Biochemist: The target is a pentapeptide repeat-containing protein from a Planctomycetales bacterium: MNRDEALELLRGGPGGIETWNRTRPAVPHLECAELDHAHLEHADLDRAELDGADLQGADLEDCHLAGASLQGVCLESANLREANLEKADLWGADLQRANLQGANLRGANLTGADLRQANLVGADLEGATGVNLNGAVTEP

The starting binder is a nanobody, numbered sequentially: DVQLVESGGGLVQPGGSLRLSCAASESLLSINLLAWYRQGPGEQRELVAVITLEGETRYADSVKGRFTISRDNAKNMVYLLMSNLRPEDTAVYYCNRGARGPWGQGTQVTVSS

A model of the two together, with the target as the first chain:
């Protein structure tokens, strides 16, 4: 599956996501992908290379991003409710106003990440590094 | 809204240096991530260098040791100092605050052979 085919599936709504989850490569190469406002609920993006991707306003509820590389990614205003980001590399990520309610951030690298106005209620940050919660919402 | 306008590109010989500039229309103190991207002919846009408000940087492996990103918050400027340039560095270079569109016109860097 080449990059254009991958992006077509990821932009294809629920049917595209279903196909993606069955057929994705072991390490998707999606660096700098333009996925702003994409409907990515339940997408399996474990170990994906997403450095520099635009995911602004994307719906990533219940998605799988364990071990993903997300350096410098834009996730501003994205919905990451209940997302699995275990051990993801979020160095320098823009997470402003993102919904991370109930997200698994265990072992994630959040060094330099911007969490201002992000909703982290119920998020699991055990073992996460570089966390700066200034301006984040951590309690109801 | 912050407008970011790139400049400083040009034609350069292999091994040469250029400094790209990015002028912001508003204060950079509210912007955590600033980054340089590039897009070569027929290529996908790639992330080249990033800098946070606190001054932490990361670079693409292809440019480590040759490129330096910096920000001058007092002048509302972002810079990319490129040294030891190679023909494969030929691209349009873009400055942005993270990966969000819309993208500007960029500035062309051409490294002759």
């Amino acid at each position: 599956m080449n990059r254009d085919e991958a992006l077509e599936l990821l932009r294809g709504g629920p049917g595209g996501i279903e196909t993606w989850n069955r057929t994705r490569p072991a390490v998707p190469h999606l660096e700098c992908a333009e996925l702003d406002h994409a409907h990515l609920e339940h997408a399996d993006l474990d170990r994906a290379e997403l450095d520099g991707a635009d995911l602004q306003g994307a719906d990533l509820e219940d998605c799988h991003l364990a071990g993903a590389s997300l350096q410098g990614v834009c996730l501003e205003s994205a919905n990451l409710r209940e997302a699995n980001l275990e051990k993801a590399d979020l160095w320098g990520a823009d997470l402003q106003r993102a919904n991370l309610q109930g997200a698994n951030l265990r072992g994630a690298n959040l060094t330099g990440a911007d969490l201002r106005q992000a909703n982290l209620v119920g998020a699991d940050l055990e073992g996460a590094t570089g966390v700066n919660l200034n301006g984040a919402v951590t309690e109801p | 809204d912050v407008q970011l306008v790139e400049s400083g590109g040009g034609l350069v010989q292999p091994g040469g240096s250029l400094r790209l500039s990015c002028a912001a229309s508003e204060s950079l103190l509210s912007i955590n991530l600033l980054a340089w991207y590039r897009q070569g002919p027929g290529e996908q846009r790639e992330l080249v260098a990033v800098i946070t408000l606190e001054g932490e940087t990361r670079y693409a492996d292809s440019v480590k040791g040759r490129f330096t990103i910096s920000r001058d918050n007092a002048k509302n400027m972002v810079y990319l100092l490129m040294s030891n340039l190679r023909p494969e560095d030929t691209a349009v270079y873009y400055c942005n605050r993270g990966a969000r569109g819309p993208w500007g016109q960029g500035t062309q860097v051409t490294v002759s052979s």

Structural biologist: Every structure and outcome here is computed, and none is measured.

Biochemist: The first step mutates the binder's S to E at position 30 and G to N at position 98. Does that undermine its predicted binding?

Structural biologist: No, it builds on it greatly, becoming the running best. In CDR1, E30 keeps serine's backbone hydrogen bond to target R116 and adds a salt bridge. In CDR3, where glycine made no steady contact, N98 hydrogen-bonds to the target backbone at G72, V73 and G92 and rests against C74 and D94. Framework L47 also meets target D51. Either mutation could drive the gain.

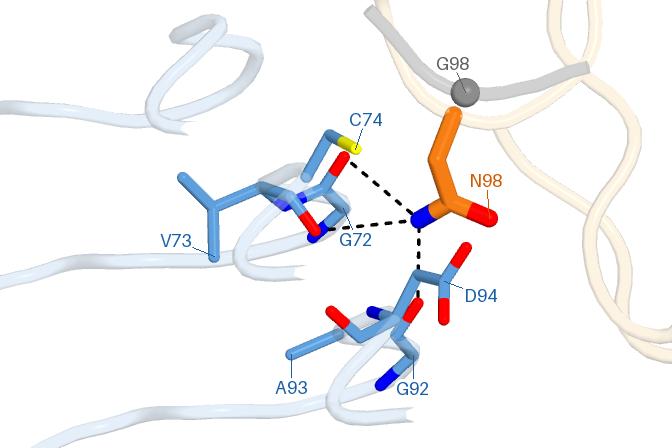
G to N at position 98, with the old side chain gray, the new one orange, and target residues including G72, V73 and G92 blue. Here and below, any dashes link polar atoms that lie close in one sampled model; the text goes by what most predictions agree on, which may be fewer bonds.

Biochemist: With E to I at position 56 and N to K at position 98, is the predicted binder stronger or weaker than the running best?

Structural biologist: Much weaker. In CDR2, I56 packs against target W91, which glutamate only grazed. K98 still touches target C74 and D94 but loses the backbone hydrogen bonds, a plausible cause. Neighbouring contacts also shift, and binder R100 loses its salt bridge to target D94.

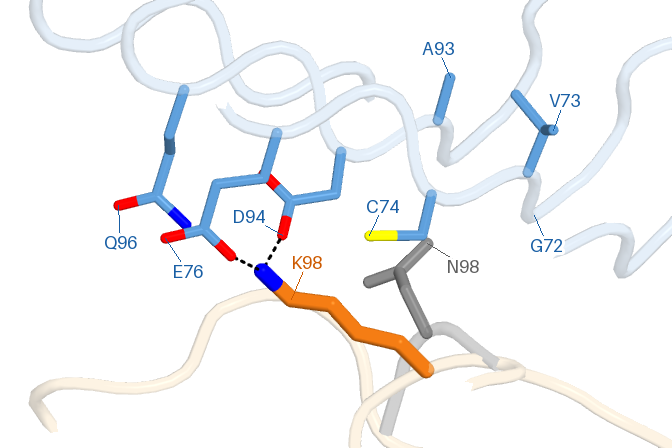
N to K at position 98, near target G72, V73, C74 and D94.

Biochemist: What would you anticipate from R to E at position 58?

Structural biologist: A steep predicted decline. This CDR2 arginine hydrogen-bonds to target Q71, packs against Q71 and W91, and pairs with D89. Glutamate keeps only the W91 contact, and its negative charge probably repels D89.

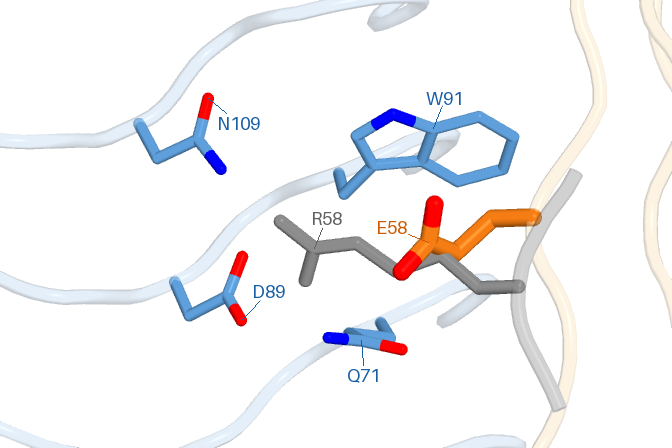
R to E at position 58, near target Q71, D89 and W91.

Biochemist: How do L to H at position 33 and R to K at position 100 affect the bound state?

Structural biologist: It is strongly destabilised in the prediction. In CDR1, H33 keeps leucine's contact with target G92 and adds a hydrogen bond to its backbone. In CDR3, K100 holds target C74 and E76 but lets go of D94, perhaps because lysine spans neighbouring acids less well than arginine. Binder E30 also loses its salt bridge.

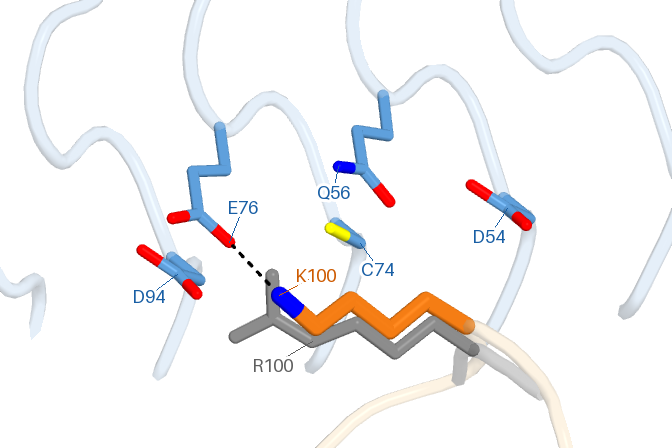
R to K at position 100, near target C74, E76 and D94.

Biochemist: Do L to R at position 33 and E to Q at position 56 undermine what the running best does well?

Structural biologist: Yes, predicted binding suffers badly, and no reliable pose emerges. Leucine sat against target G92, where a long, charged side chain may be hard to accommodate, while glutamate only brushed W91 and T111. Without a pose, that explanation remains a guess.

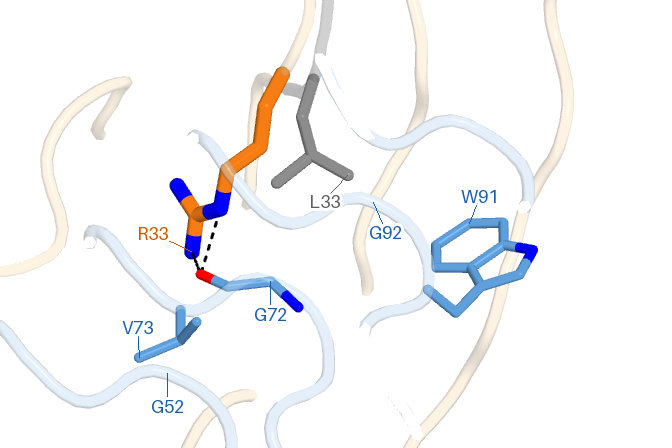
L to R at position 33, near target G72, W91 and G92.

Biochemist: Does R to Q at position 58 give a stronger or weaker binder?

Structural biologist: A weaker one, as predicted. Glutamine stays against target W91 but loses Q71 and D89. The drop is milder than with glutamate, suggesting that removing the positive charge hurts and reversing it hurts more.

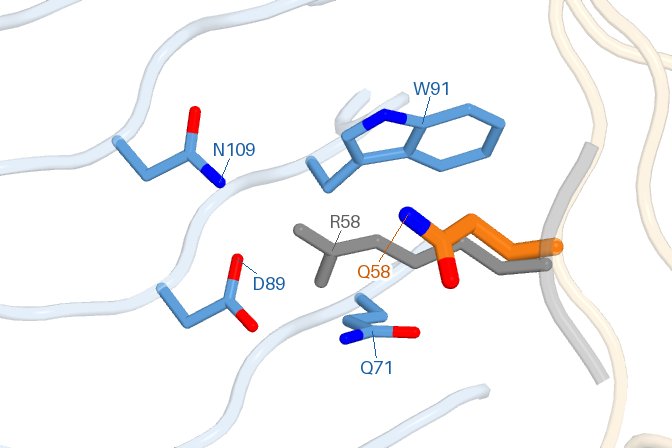
R to Q at position 58, near target Q71, D89 and W91.

Biochemist: What would you expect from L to M at position 34 with E to D at position 56?

Structural biologist: A predicted improvement, so both join the running best. The shorter D56 settles against target W91, which glutamate hardly reached. Position 34 in CDR1 makes no steady target contact either way, so any effect there is presumably indirect. The credit cannot be divided.

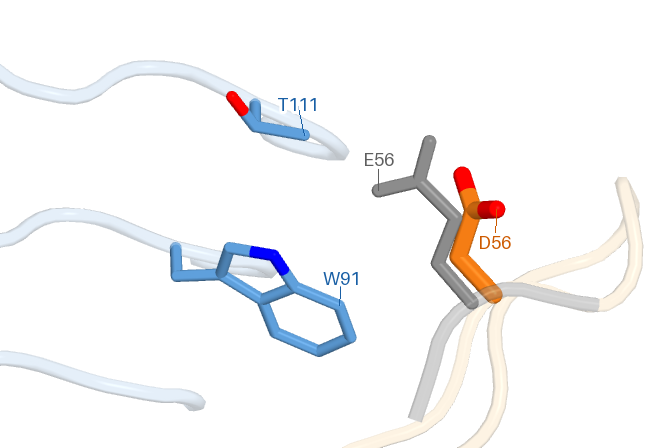
E to D at position 56, near target W91 and T111.

Biochemist: How would you characterise the impact of N to M at position 98 and R to N at position 100?

Structural biologist: The modelled bound state is severely destabilised, with no trustworthy pose. Methionine cannot reproduce asparagine's hydrogen bonds to the target backbone, and N100 lacks the charge that paired arginine with target E76. Either loss might unseat CDR3.

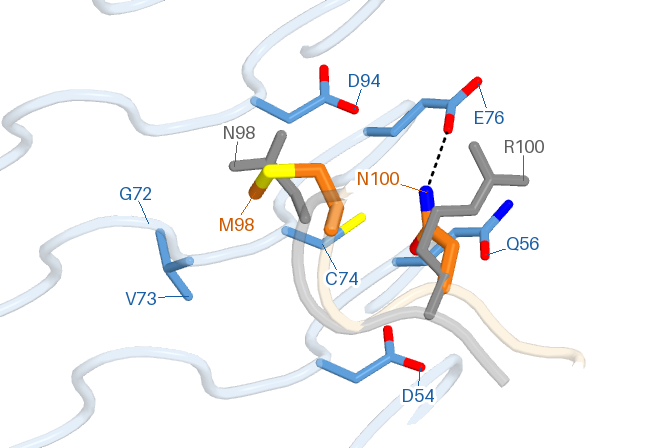
N to M at position 98 and R to N at position 100, near target G72, V73, C74 and E76.

Biochemist: Do T to I at position 52 and R to K at position 58 undermine the running best?

Structural biologist: Yes, they weaken predicted binding. In CDR2, I52 lies against target W91 as threonine did. K58 still packs against target Q71 and W91, but the hydrogen bond and the D89 salt bridge disappear. Charge alone may be insufficient without arginine's reach and shape, though isoleucine could also contribute.

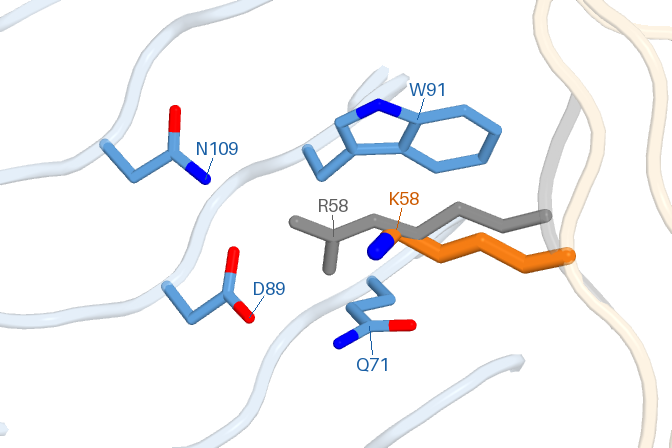
R to K at position 58, near target Q71, D89 and W91.

Biochemist: Is a variant with E to N at position 30 and A to G at position 99 stronger or weaker?

Structural biologist: Weaker, by prediction. N30 retains the backbone hydrogen bond to target R116 but cannot form the salt bridge. In CDR3, alanine's methyl group fits against target G52 and D54, which glycine only skims. Both losses may matter.

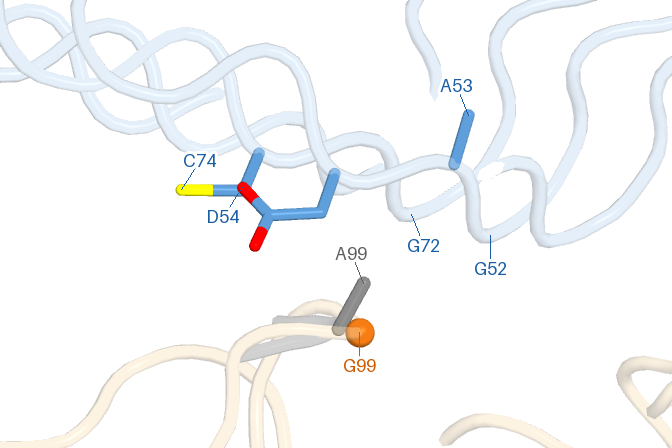
A to G at position 99, near target G52, D54 and G72.

Biochemist: What would you anticipate from N to R at position 98 alone?

Structural biologist: A large predicted decline, without a dependable pose. Target E76 and D94 are nearby, but this spot seems to suit a compact amide that bonds to the backbone at G72, V73 and G92. That fits the lysine and methionine variants too.

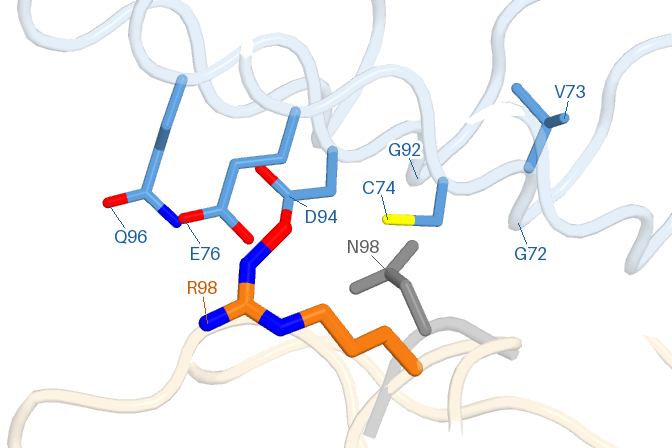
N to R at position 98, near target G72, V73, G92 and D94.

Biochemist: What do T to R at position 52 and G to A at position 101 do to the bound state?

Structural biologist: They are predicted to destabilise it greatly. R52 keeps threonine's contact with target W91 and extends to G112. In CDR3, A101 just grazes target D54, where glycine had no steady contact. Binder E30 loses its salt bridge to target R116, so the bulky arginine may disturb the fit, but the contacts don't fully explain the drop.

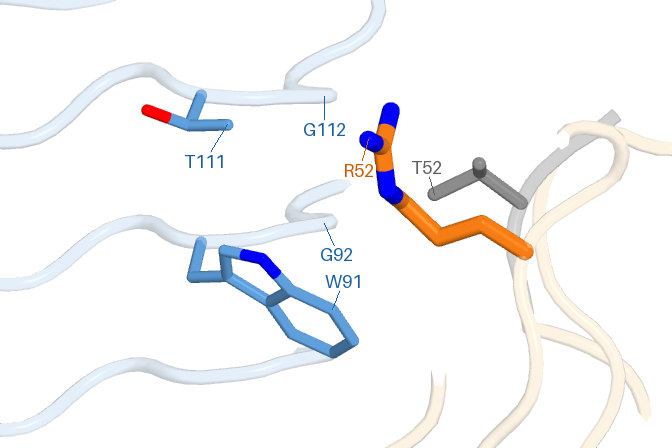
T to R at position 52, near target W91 and G112.

Biochemist: Do R to V at position 58 and R to M at position 100 undermine the running best?

Structural biologist: Yes, heavily, and the prediction finds no convincing pose. These hydrophobic side chains cannot replace the arginines' salt bridges to target D89 and E76, which probably help hold the binder in place.

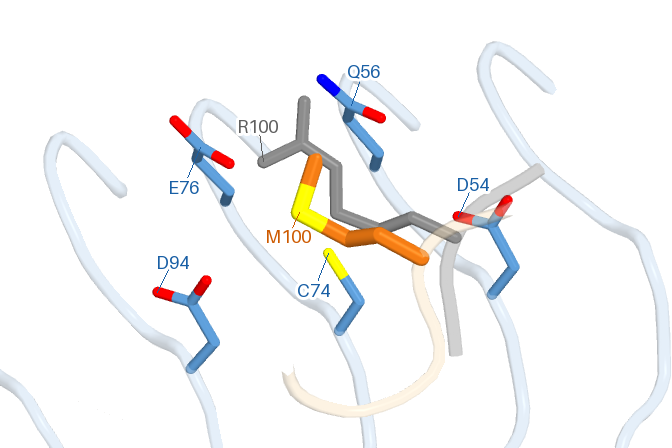
R to M at position 100, near target C74, E76 and D94.

Biochemist: Does G to K at position 101 make a stronger or weaker binder?

Structural biologist: A stronger one in the prediction, and it becomes the running best. Glycine had no steady partner, whereas lysine reaches target E34 and D36 and forms salt bridges. As the sole mutation it earns the credit, most likely by complementing that acidic patch.

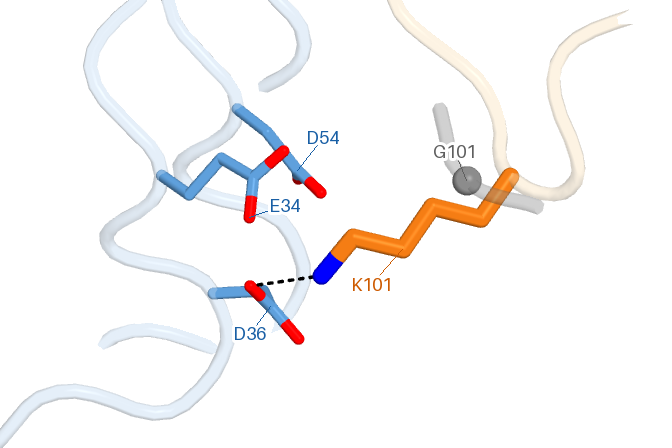
G to K at position 101, near target E34, D36 and D54.

Biochemist: What would you expect from L to H at position 33 with R to D at position 58?

Structural biologist: A sharp predicted decline. H33 touches target G72 as well as G92, but D58 keeps only W91, giving up Q71 and D89. Framework R45 also slips off target C32. The earlier glutamate result suggests the charge reversal could suffice to explain it.

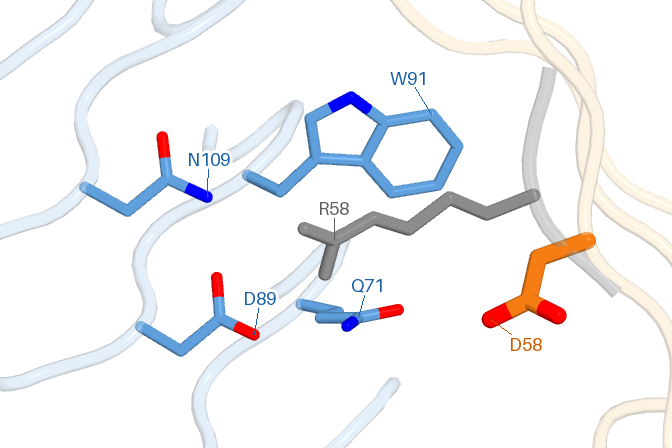
R to D at position 58, near target Q71, D89 and W91.

Biochemist: Which design is best overall?

Structural biologist: The one carrying E30, M34, D56, N98 and K101, with a confidently modelled interface and far better predicted binding than the start: DVQLVESGGGLVQPGGSLRLSCAASESLLEINLMAWYRQGPGEQRELVAVITLEGDTRYADSVKGRFTISRDNAKNMVYLLMSNLRPEDTAVYYCNRNARKPWGQGTQVTVSS

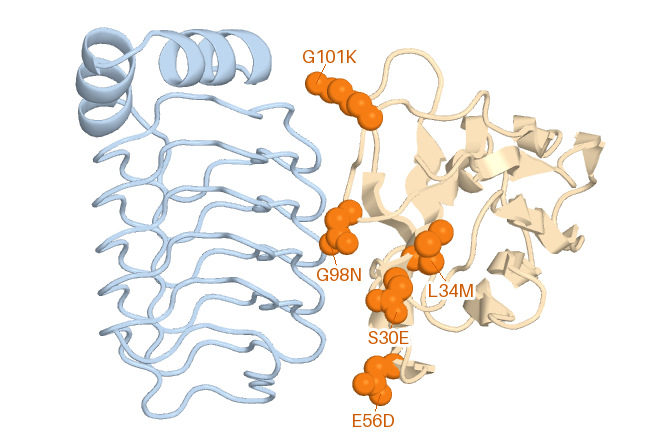
The final complex, with the target pale blue, the binder pale orange, and side chains that differ from the start as orange spheres.

Biochemist: What does this target want from a binder?

Structural biologist: The predictions favor matched charges across its loops: binder R58 for target D89 and Q71, R100 for E76 and D94, K101 for E34 and D36, and E30 for R116. They also favor a compact amide at binder position 98, bonding to exposed target backbone. Single mutations support R58, N98 and K101; the other preferences are less certain.

Binder V50, T52 and D56 surround target W91, while L33 and A99 supply close nonpolar packing. Framework Y37, Q44, R45 and L47 extend the interface over target C32, R3, E34 and D51.

The predictions disfavor replacing R58, especially with an acid, and putting long side chains at 98. Variants that replace R100, place histidine or arginine at 33, or enlarge 52 also fare worse, though always alongside another mutation. Positive charge appears useful where it reaches a target acid without sacrificing existing bonds.